Q: Which surface of the target, fungal cytochrome c oxidase subunit 6, mitochondrial, does this 78-residue minibinder cover? The two chains I have are these.
Target: MRNYSSHDDETFEEFTVRFEKEFDEAQDLFDVQRVLNNCFSYDLVPAPSVLAKALEACRRVNDFPTAVRVFEGVRFKVENEQQYRDYLTELEPIRKDLGVDLSEDLFPSK
Starting binder: SNFYEALKGKSLEELRKEEEKAYKELKEKSKGNPKAQEQLENAQKSFKKAVEKYGEEEALIIMANFYYTMIEIWNRLQ

The predicted pose of the binder on its target:
């Protein structure tokens, strides 16, 4: 039983470890979506390591739209464009290794 | 996107209607796109188990959110 408002004693590091584990344990796309929704419900920007685990989980369960949501969620949470680009740079190797595409590759434009 | 939060307040009947509407639109949009069709099929295969694990209300919220996310991605790329 955990959330940010009832977890005042949870550090950012403890948050990070908790969600890394939850994404690792997700077994299908419904699990992954529930973990991601909960993760993004906190008023903080998850560490790149958590987001990497989220992307790995999306690939493992073949949930491509949710992988797109990971990047969209980061875009909404960061304070500026430079922070967003820094996150994309850190996630680039994992994204390429796992074959996860940005949204324009999912549905080619006409 | 905030589809998940918008769906949480709806009744079960409203959620069924939302899921059916989104599915129909997405099925039409996915014609000729095997990658999109695979995503649609994957979600549908998981739905029965998700109802057992989380209840129909939560499963429908997640399913509708999934479909609306795909539709939004499609619309952005037009």
């Amino acid at each position: 039983m955990r959330n940010y408002s009832s977890h005042d004693d949870e550090t950012f590091e403890e948050f990070t470890v908790r969600f890394e584990k939850e994404f690792d344990e997700a077994q299908d796309l419904f699990d992954v979506q529930r973990v991601l929704n909960n993760c993004f419900s906190y008023d903080l920007v998850p560490a790149p390591s958590v987001l990497a685990k989220a992307l790995e989980a999306c690939r493992r369960v073949n949930d491509f739209p949710t992988a797109v949501r990971v990047f969209e969620g980061v875009r909404f949470k960061v304070e500026n464009e430079q922070q967003y680009r820094d996150y994309l740079t850190e996630l680039e190797p994992i994204r390429k290794d796992l074959g996860v595409d940005l949204s324009e590759d999912l549905f080619p434009s006409k | 996107s905030n589809f998940y939060e918008a769906l949480k307040g709806k009744s079960l009947e409203e959620l069924r209607k939302e899921e059916e509407k989104a599915y129909k639109e997405l099925k039409e949009k996915s014609k000729g796109n095997p990658k999109a069709q695979e995503q649609l099929e994957n979600a549908q295969k998981s739905f029965k188990k998700a109802v057992e694990k989380y209840g129909e209300e939560e499963a429908l919220i997640i399913m509708a959110n999934f479909y609306y996310t795909m539709i939004e991605i499609w619309n952005r790329l037009q």

A: It covers a mostly helical face of a subunit of the respiratory chain's terminal oxidase. One target helix contributes Leu29, Phe30, Asp31, Gln33, Arg34 and Asn37. A second supplies Val61, Phe64, Pro65, Val68, Arg69 and Glu72, and Leu106 and Phe107 lie near the far end of the chain. The surface is therefore greasy in patches, with charged and polar residues between them. The binder meets it mainly with its third and fourth helices, plus Tyr4 from the first. Both the structures and the verdicts on binding here are computer predictions; nothing has been measured in a laboratory.

Q: Starting from that design as the baseline, can you tell me whether A50R improves or worsens binding to the target?

A: It is predicted to worsen it, by a large margin, so the baseline stands. Ala50 sits on the binder's third helix, where its small methyl group rests against the target's Phe30. With arginine there, the model no longer settles on a dependable placement, so no new contacts can be read. A likely reason is that a long, charged side chain suits neither the space nor the greasy surface of Phe30.

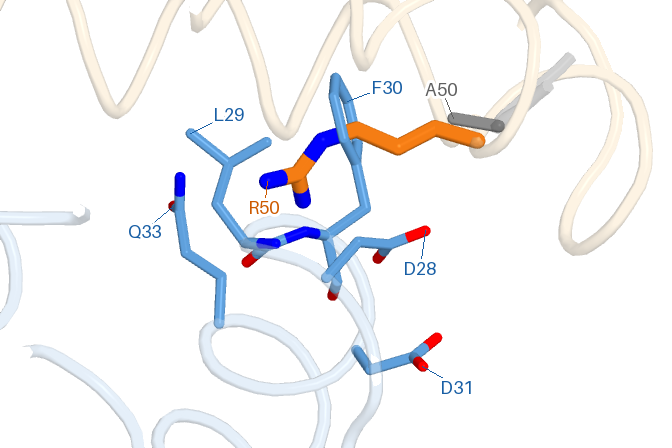
Close-up of A50R laid onto the earlier design's pose, with the old side chain in gray, the new one in orange and target residues Asp28, Leu29, Phe30, Asp31 and Gln33 in blue. Throughout, dashed lines are the polar contacts of just the one model drawn; the text counts only contacts that most of the models share.

Q: What's the verdict on Y4F?

A: Unfavourable, with much weaker binding predicted, and the baseline is unchanged. Tyr4, on the binder's first helix, lies against the target's Asn37. Phenylalanine keeps the aromatic ring and drops only the hydroxyl, yet the predicted complex loses its definition. The hydroxyl may matter beside a polar residue such as Asn37, but the baseline shows only packing there, so the contacts don't really explain so large a drop.

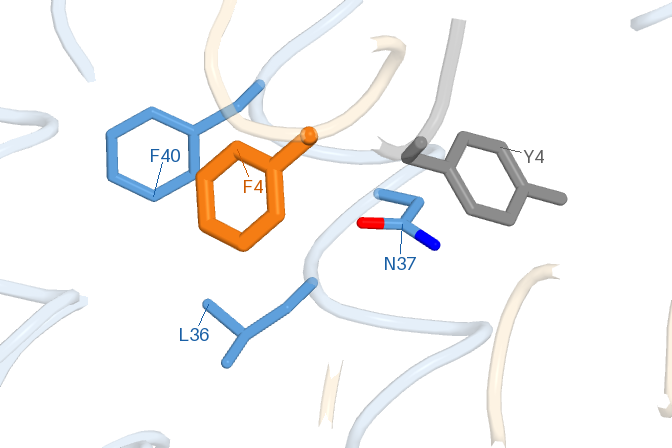
Close-up of Y4F near target residues Leu36, Asn37 and Phe40.

Q: Is the A50F variant a stronger binder than the baseline?

A: No, it is predicted to be far weaker, and alanine stays at position 50. This substitution puts an aromatic ring where the binder's Ala50 touches the target's Phe30. Two aromatic rings can often stack well, but here the model finds no reliable arrangement of the two chains. Since phenylalanine carries no charge, size alone is a plausible culprit: the helices may sit too close together at this point for a large side chain.

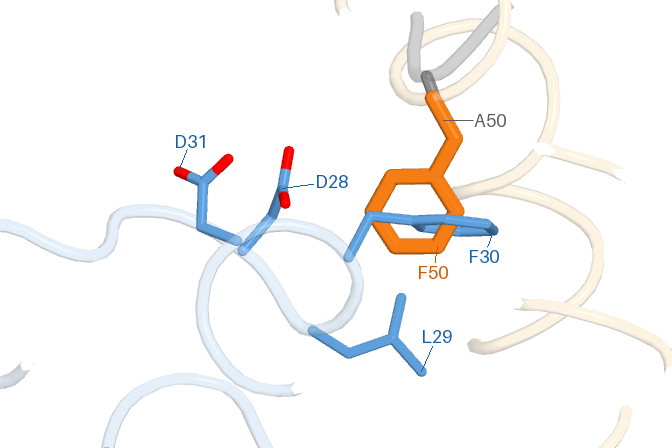
Close-up of A50F laid onto the earlier design's pose, near target residues Asp28, Leu29, Phe30 and Asp31.

Q: If you tried K35T in the binder, what outcome for binding would you anticipate?

A: Essentially no change is predicted, so the baseline keeps its lysine. Lys35, at the third helix, lies along the target's Phe64. Thr35 instead hydrogen-bonds to the backbone of the target's Asp105 and rests against Asp105 and Leu106. Nearby, the binder's Gln39 gives up its packing on Phe64 and Pro65 and touches Asn62, while Met70 shifts from Phe107 to Leu106. One set of modest contacts seems to replace another, which would fit a neutral result.

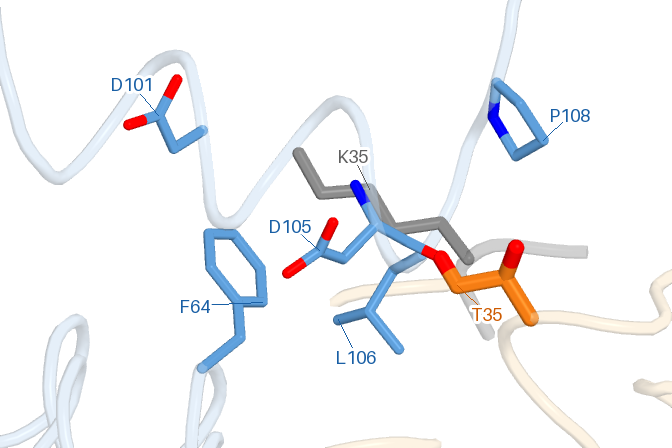
Close-up of K35T near target residues Phe64, Asp101, Asp105, Leu106 and Pro108.

Q: Should I expect Y54E to boost binding?

A: No, expect a steep decline, going by the predictions; the baseline holds. Tyr54, on the binder's third helix, does two jobs: it hydrogen-bonds to the target's Asp31 and packs against Arg34. Glutamate leaves the model without a trustworthy pose. It could in principle pair with Arg34, but it also brings a negative charge close to the negative Asp31 and removes the aromatic ring, which probably outweighs any such gain.

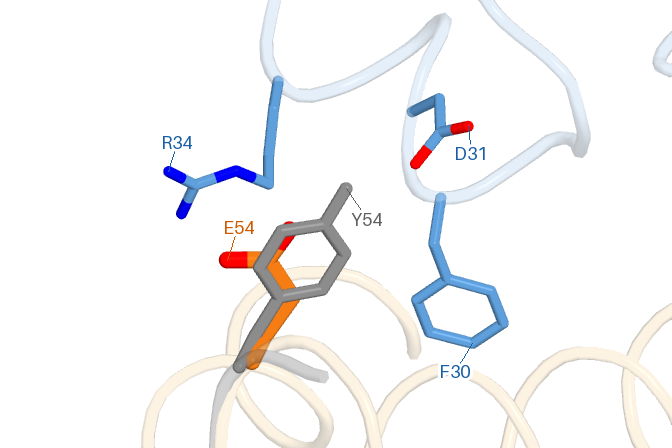
Close-up of Y54E laid onto the earlier design's pose, near target residues Phe30, Asp31 and Arg34.

Q: A basic question: what does Y54W do to affinity for the target?

A: It is predicted to reduce it, clearly though not drastically, and Tyr54 is retained. Trp54 still packs against the target's Arg34, so the aromatic contact survives. What disappears is the hydrogen bond that the binder's tyrosine makes with the target's Asp31. That loss is the simplest explanation for the decline, though the bulkier ring may contribute too.

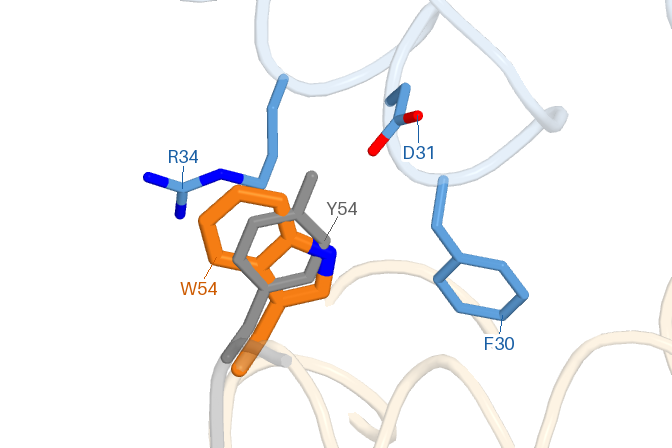
Close-up of Y54W near target residues Phe30, Asp31 and Arg34.

Q: Can you tell me whether Y54F improves or worsens binding to the target?

A: It worsens it, and the predicted loss is large. The baseline still carries tyrosine. Phenylalanine is the closest mimic of Tyr54, the same ring without the hydroxyl, and so without any way to hydrogen-bond to the target's Asp31. The model can't place the complex with confidence. This again points to the hydroxyl as important, although the contacts don't say why this candidate fares worse than the tryptophan one.

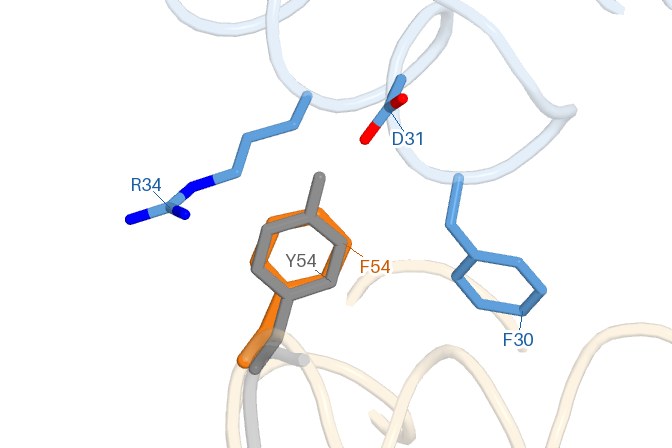
Close-up of Y54F near target residues Phe30, Asp31 and Arg34.

Q: What's the verdict on M63G?

A: Neutral. Binding is predicted to be unchanged, and the baseline stays as it is. Met63, on the binder's fourth helix, packs on the target's Phe30; glycine has no side chain and leaves hardly any contact. Further along the helix, Met70 and Trp74 also lose their packing on the target's Phe107, and Leu77 loses Ser103. Losses like these would normally go with a poorer predicted result, so the contacts don't account for this one. Met63 may simply contribute little.

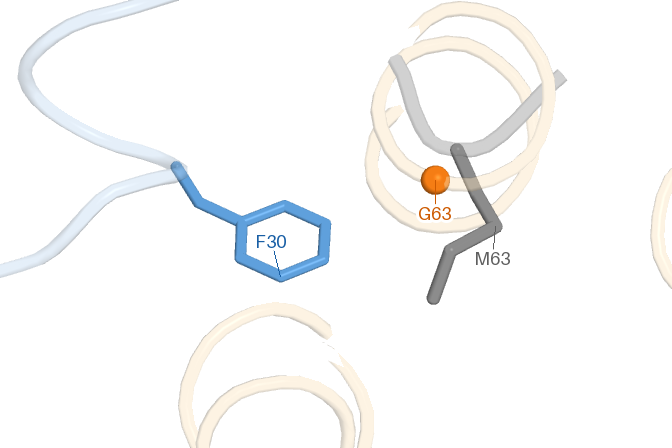
Close-up of M63G near target residue Phe30.

Q: Is the I73V variant a stronger binder than the baseline?

A: No, it is predicted to be weaker, so isoleucine remains. Ile73, on the fourth helix, packs on the target's Val68 and Phe107. Valine is one carbon shorter; it touches Phe64, Pro65 and Val68 but no longer Phe107. The binder's Gln39 also loses its hydrogen bond to the backbone of Phe64 and its packing on Phe64 and Pro65. The smaller side chain may fill this greasy patch less well, with the loss at Gln39 adding to the cost.

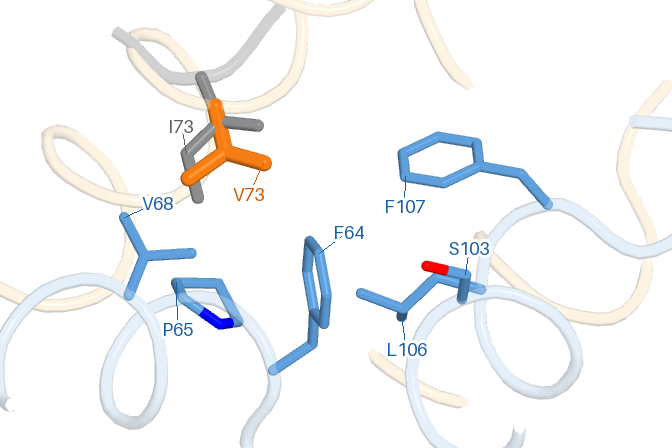
Close-up of I73V near target residues Phe64, Pro65, Val68, Ser103, Leu106 and Phe107.

Q: If you tried E58R in the binder, what outcome for binding would you anticipate?

A: A severe decline is predicted, and Glu58 is kept. This residue, on the binder's fourth helix, forms a salt bridge with the target's Arg34. Arginine reverses the charge, setting positive against positive, and the predicted complex becomes too uncertain to interpret. Swapping an attraction for a repulsion is the natural explanation.

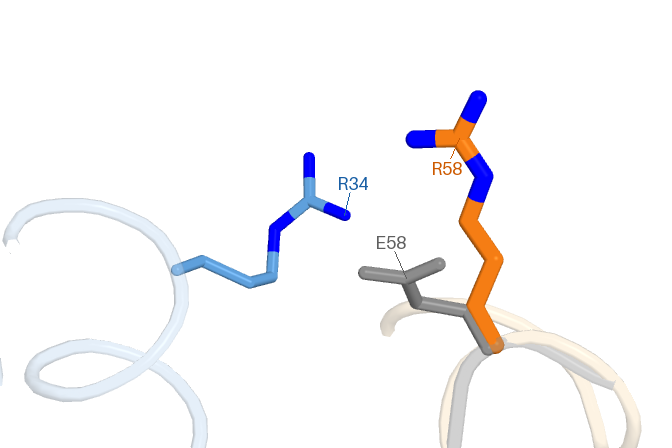
Close-up of E58R laid onto the earlier design's pose, near target residue Arg34.

Q: Should I expect A50G to boost binding?

A: No, expect no change, according to the model; the baseline keeps Ala50. Glycine removes the methyl group, leaving only marginal contact with the target's Phe30. The binder's Ser46 also loses its touch on Phe30, while Tyr54 gains one. That exchange may help keep the balance. It also suggests that the methyl itself adds little, and that position 50 accepts a smaller residue.

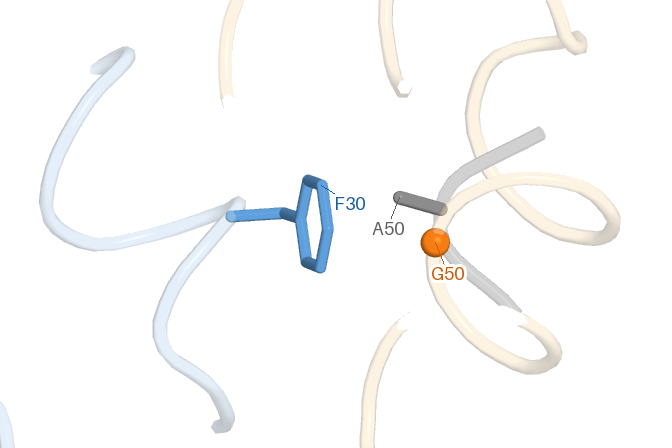
Close-up of A50G near target residue Phe30.

Q: What about S46L: what does it do to affinity for the target?

A: It is predicted to raise it, so S46L is carried forward and the baseline now has Leu46. Ser46, one turn before Ala50 on the third helix, makes a small contact with the target's Phe30. Leucine reaches further, packing on Asp28, Leu29 and Phe30. A greasy side chain is better suited than a small polar one to Leu29 and Phe30, which probably explains the gain.

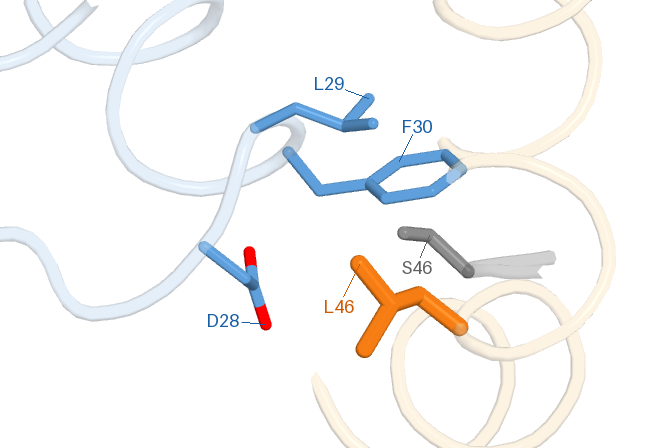
Close-up of S46L near target residues Asp28, Leu29 and Phe30.

Q: With Leu46 in place, can you tell me whether N65T improves or worsens binding to the target?

A: It improves it, by prediction, and N65T joins S46L in the baseline. The reason is less obvious. Asn65, on the fourth helix, hydrogen-bonds to the target's Gln33; Thr65 gives that up and packs on Arg69 instead. Elsewhere, the binder's Lys35 gains a salt bridge with the target's Asp105, and Gln39 packs on Leu106. Those gains may outweigh the lost hydrogen bond, but the contacts don't settle it.

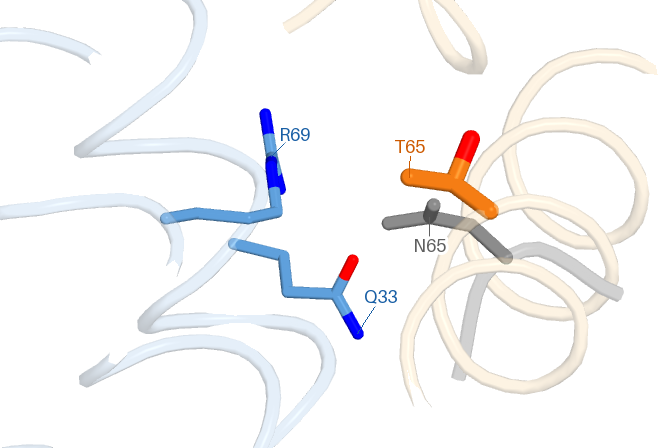
Close-up of N65T near target residues Gln33 and Arg69.

Q: What's the verdict on A50I?

A: Unfavourable, with far weaker binding predicted; the baseline retains Ala50. Isoleucine is greasy, like the target's Phe30 that it would face, yet the model cannot settle how the chains fit together. Arginine and phenylalanine fare just as badly here, while glycine is tolerated. Lack of room, rather than the wrong polarity, is the reading that fits all four.

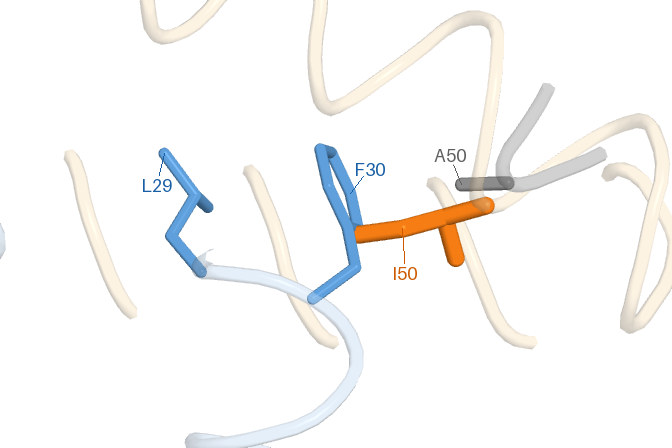
Close-up of A50I laid onto the earlier design's pose, near target residues Leu29 and Phe30.

Q: Is the N2D variant a stronger binder than the baseline?

A: No, the two are predicted to be equivalent, and Asn2 stays. This residue is in the loop at the start of the binder and has no steady contact with the target, either as asparagine or as aspartate. The model does show Phe66 gaining a contact with the target's Gln33 and Lys35 losing its salt bridge with Asp105, but neither shifts the verdict. A position this far from the interface would be expected to have little influence.

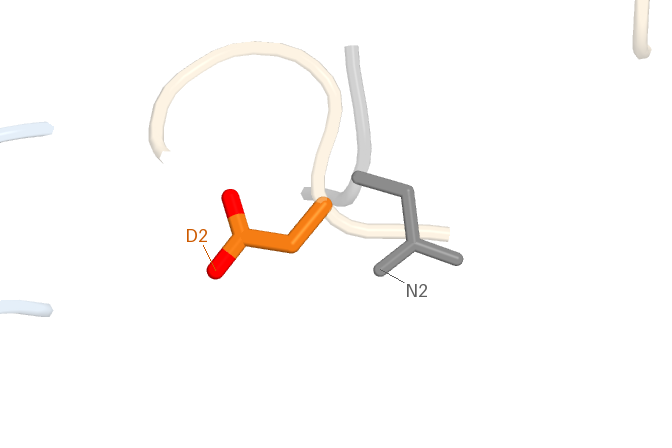
Close-up of N2D, where no target residue is close enough to be drawn.

Q: If you tried F66Y in the binder, what outcome for binding would you anticipate?

A: A decline is predicted, so Phe66 remains. It sits on the fourth helix against the target's Asp63 and Pro65. Tyr66 looks better locally: it adds a hydrogen bond to Asp63 and touches Leu29 and Gln33. But the binder loses polar links elsewhere: Asn33 to the backbone of Leu106, Lys35 to Asp105, and Gln39 to the backbone of Asn62. Those losses may cost more than the new hydroxyl brings.

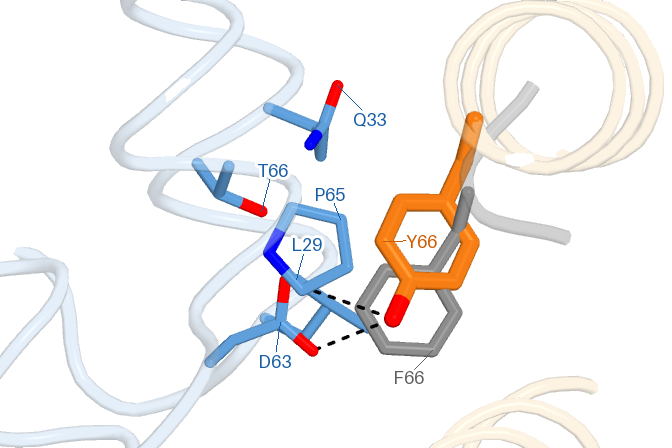
Close-up of F66Y near target residues Leu29, Gln33, Asp63, Pro65 and Thr66.

Q: Should I expect I62L to boost binding?

A: Yes, a boost is predicted, and I62L is carried forward alongside S46L and N65T. Ile62, on the fourth helix, packs on the target's Phe30, Gln33 and Arg34. Leucine, equally greasy and the same size but differently branched, keeps all three contacts, and the binder's own backbone at this position gains a hydrogen bond to Gln33. Lys35 and Gln39 lose some packing on Asp105 and Leu106. The slightly different shape may simply fit better here.

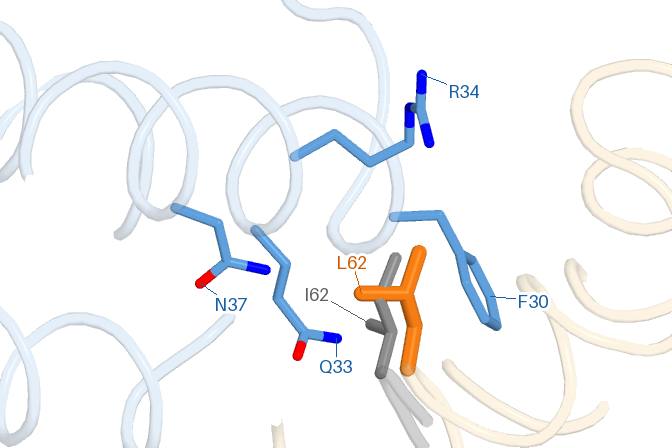
Close-up of I62L near target residues Phe30, Gln33, Arg34 and Asn37.

Q: Now that leucine is the baseline residue there, what does L62K do to affinity for the target?

A: It is predicted to reduce it sharply, and Leu62 stays. Lysine replaces a greasy side chain with a positively charged one, next to the target's Phe30 and its positive Arg34. No dependable pose emerges. Losing the greasy contact and adding a like charge would both be expected to hurt.

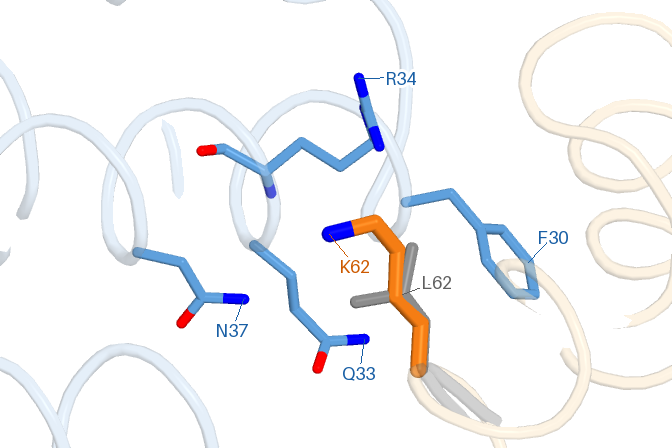
Close-up of L62K laid onto the earlier design's pose, near target residues Phe30, Gln33, Arg34 and Asn37.

Q: Can you tell me whether A59Y improves or worsens binding to the target?

A: It worsens it, with a large predicted loss, so the baseline keeps Ala59. This alanine, on the fourth helix, only grazes the target's Phe30. Tyrosine is far bulkier, and the model can't find a convincing fit for it. Crowding is the likeliest cause, much as at position 50.

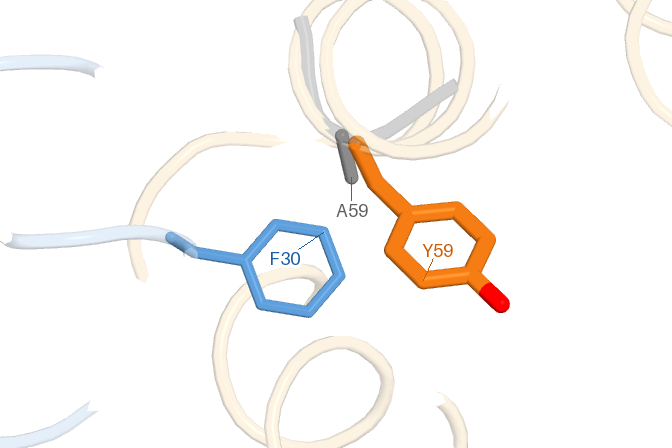
Close-up of A59Y laid onto the earlier design's pose, near target residue Phe30.

Q: Which design is the overall best, then?

A: The baseline as it now stands, carrying S46L, N65T and I62L. It is predicted to bind far better than the starting design, and its modelled interface is a confident one.
Best design: SNFYEALKGKSLEELRKEEEKAYKELKEKSKGNPKAQEQLENAQKLFKKAVEKYGEEEALILMATFYYTMIEIWNRLQ

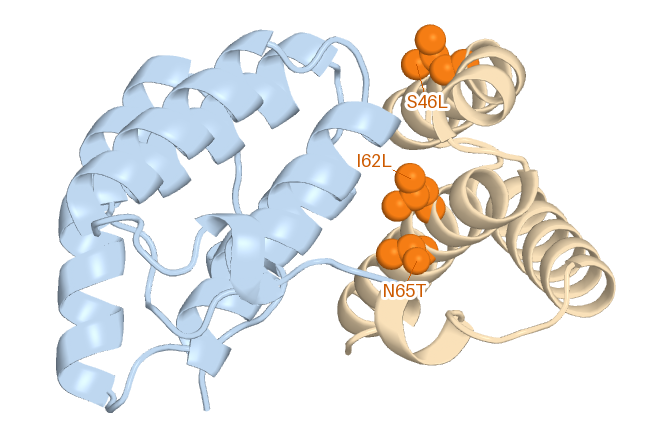
The whole final complex, with the target in pale blue, the binder in pale orange and the side chains that differ from the start shown as orange spheres.

Q: So what does this target want from a binder?

A: The predictions favor a snug, greasy contact around the target's Phe30, framed by well-matched polar groups. Leucine is preferred at binder positions 46 and 62: it beats serine at the first, and isoleucine and especially lysine at the second. Position 50 needs to be tiny, since alanine and glycine do equally well while arginine, phenylalanine and isoleucine all fail badly. Position 59 also seems to want a small residue, though only tyrosine is tried against its alanine.

Around that core, polar partners matter. Tyr54 offers both a ring for Arg34 and a hydroxyl for Asp31, and none of its three replacements matches it. Glu58 should stay negative to face Arg34. Lys53 pairs with Asp31, and Gln39 and Asn42 hydrogen-bond to the stretch around Val61 to Phe64; these look worth keeping, but no substitution tests them directly.

Along the fourth helix, Phe66 is favored over tyrosine and Ile73 over valine, against a patch that includes Pro65 and Val68. Tyr4 is favored over phenylalanine and Thr65 over asparagine, though the reasons are less clear. Positions 2, 35 and 63 tolerate the one change each receives.

What to avoid, then, is bulk where the helices run close, positive charge facing Arg34, negative charge facing Asp31, and the loss of Tyr54's hydroxyl. One loose end is the binder's Glu72, which sits near the target's own Glu72, a pairing of like charges that no candidate here addresses.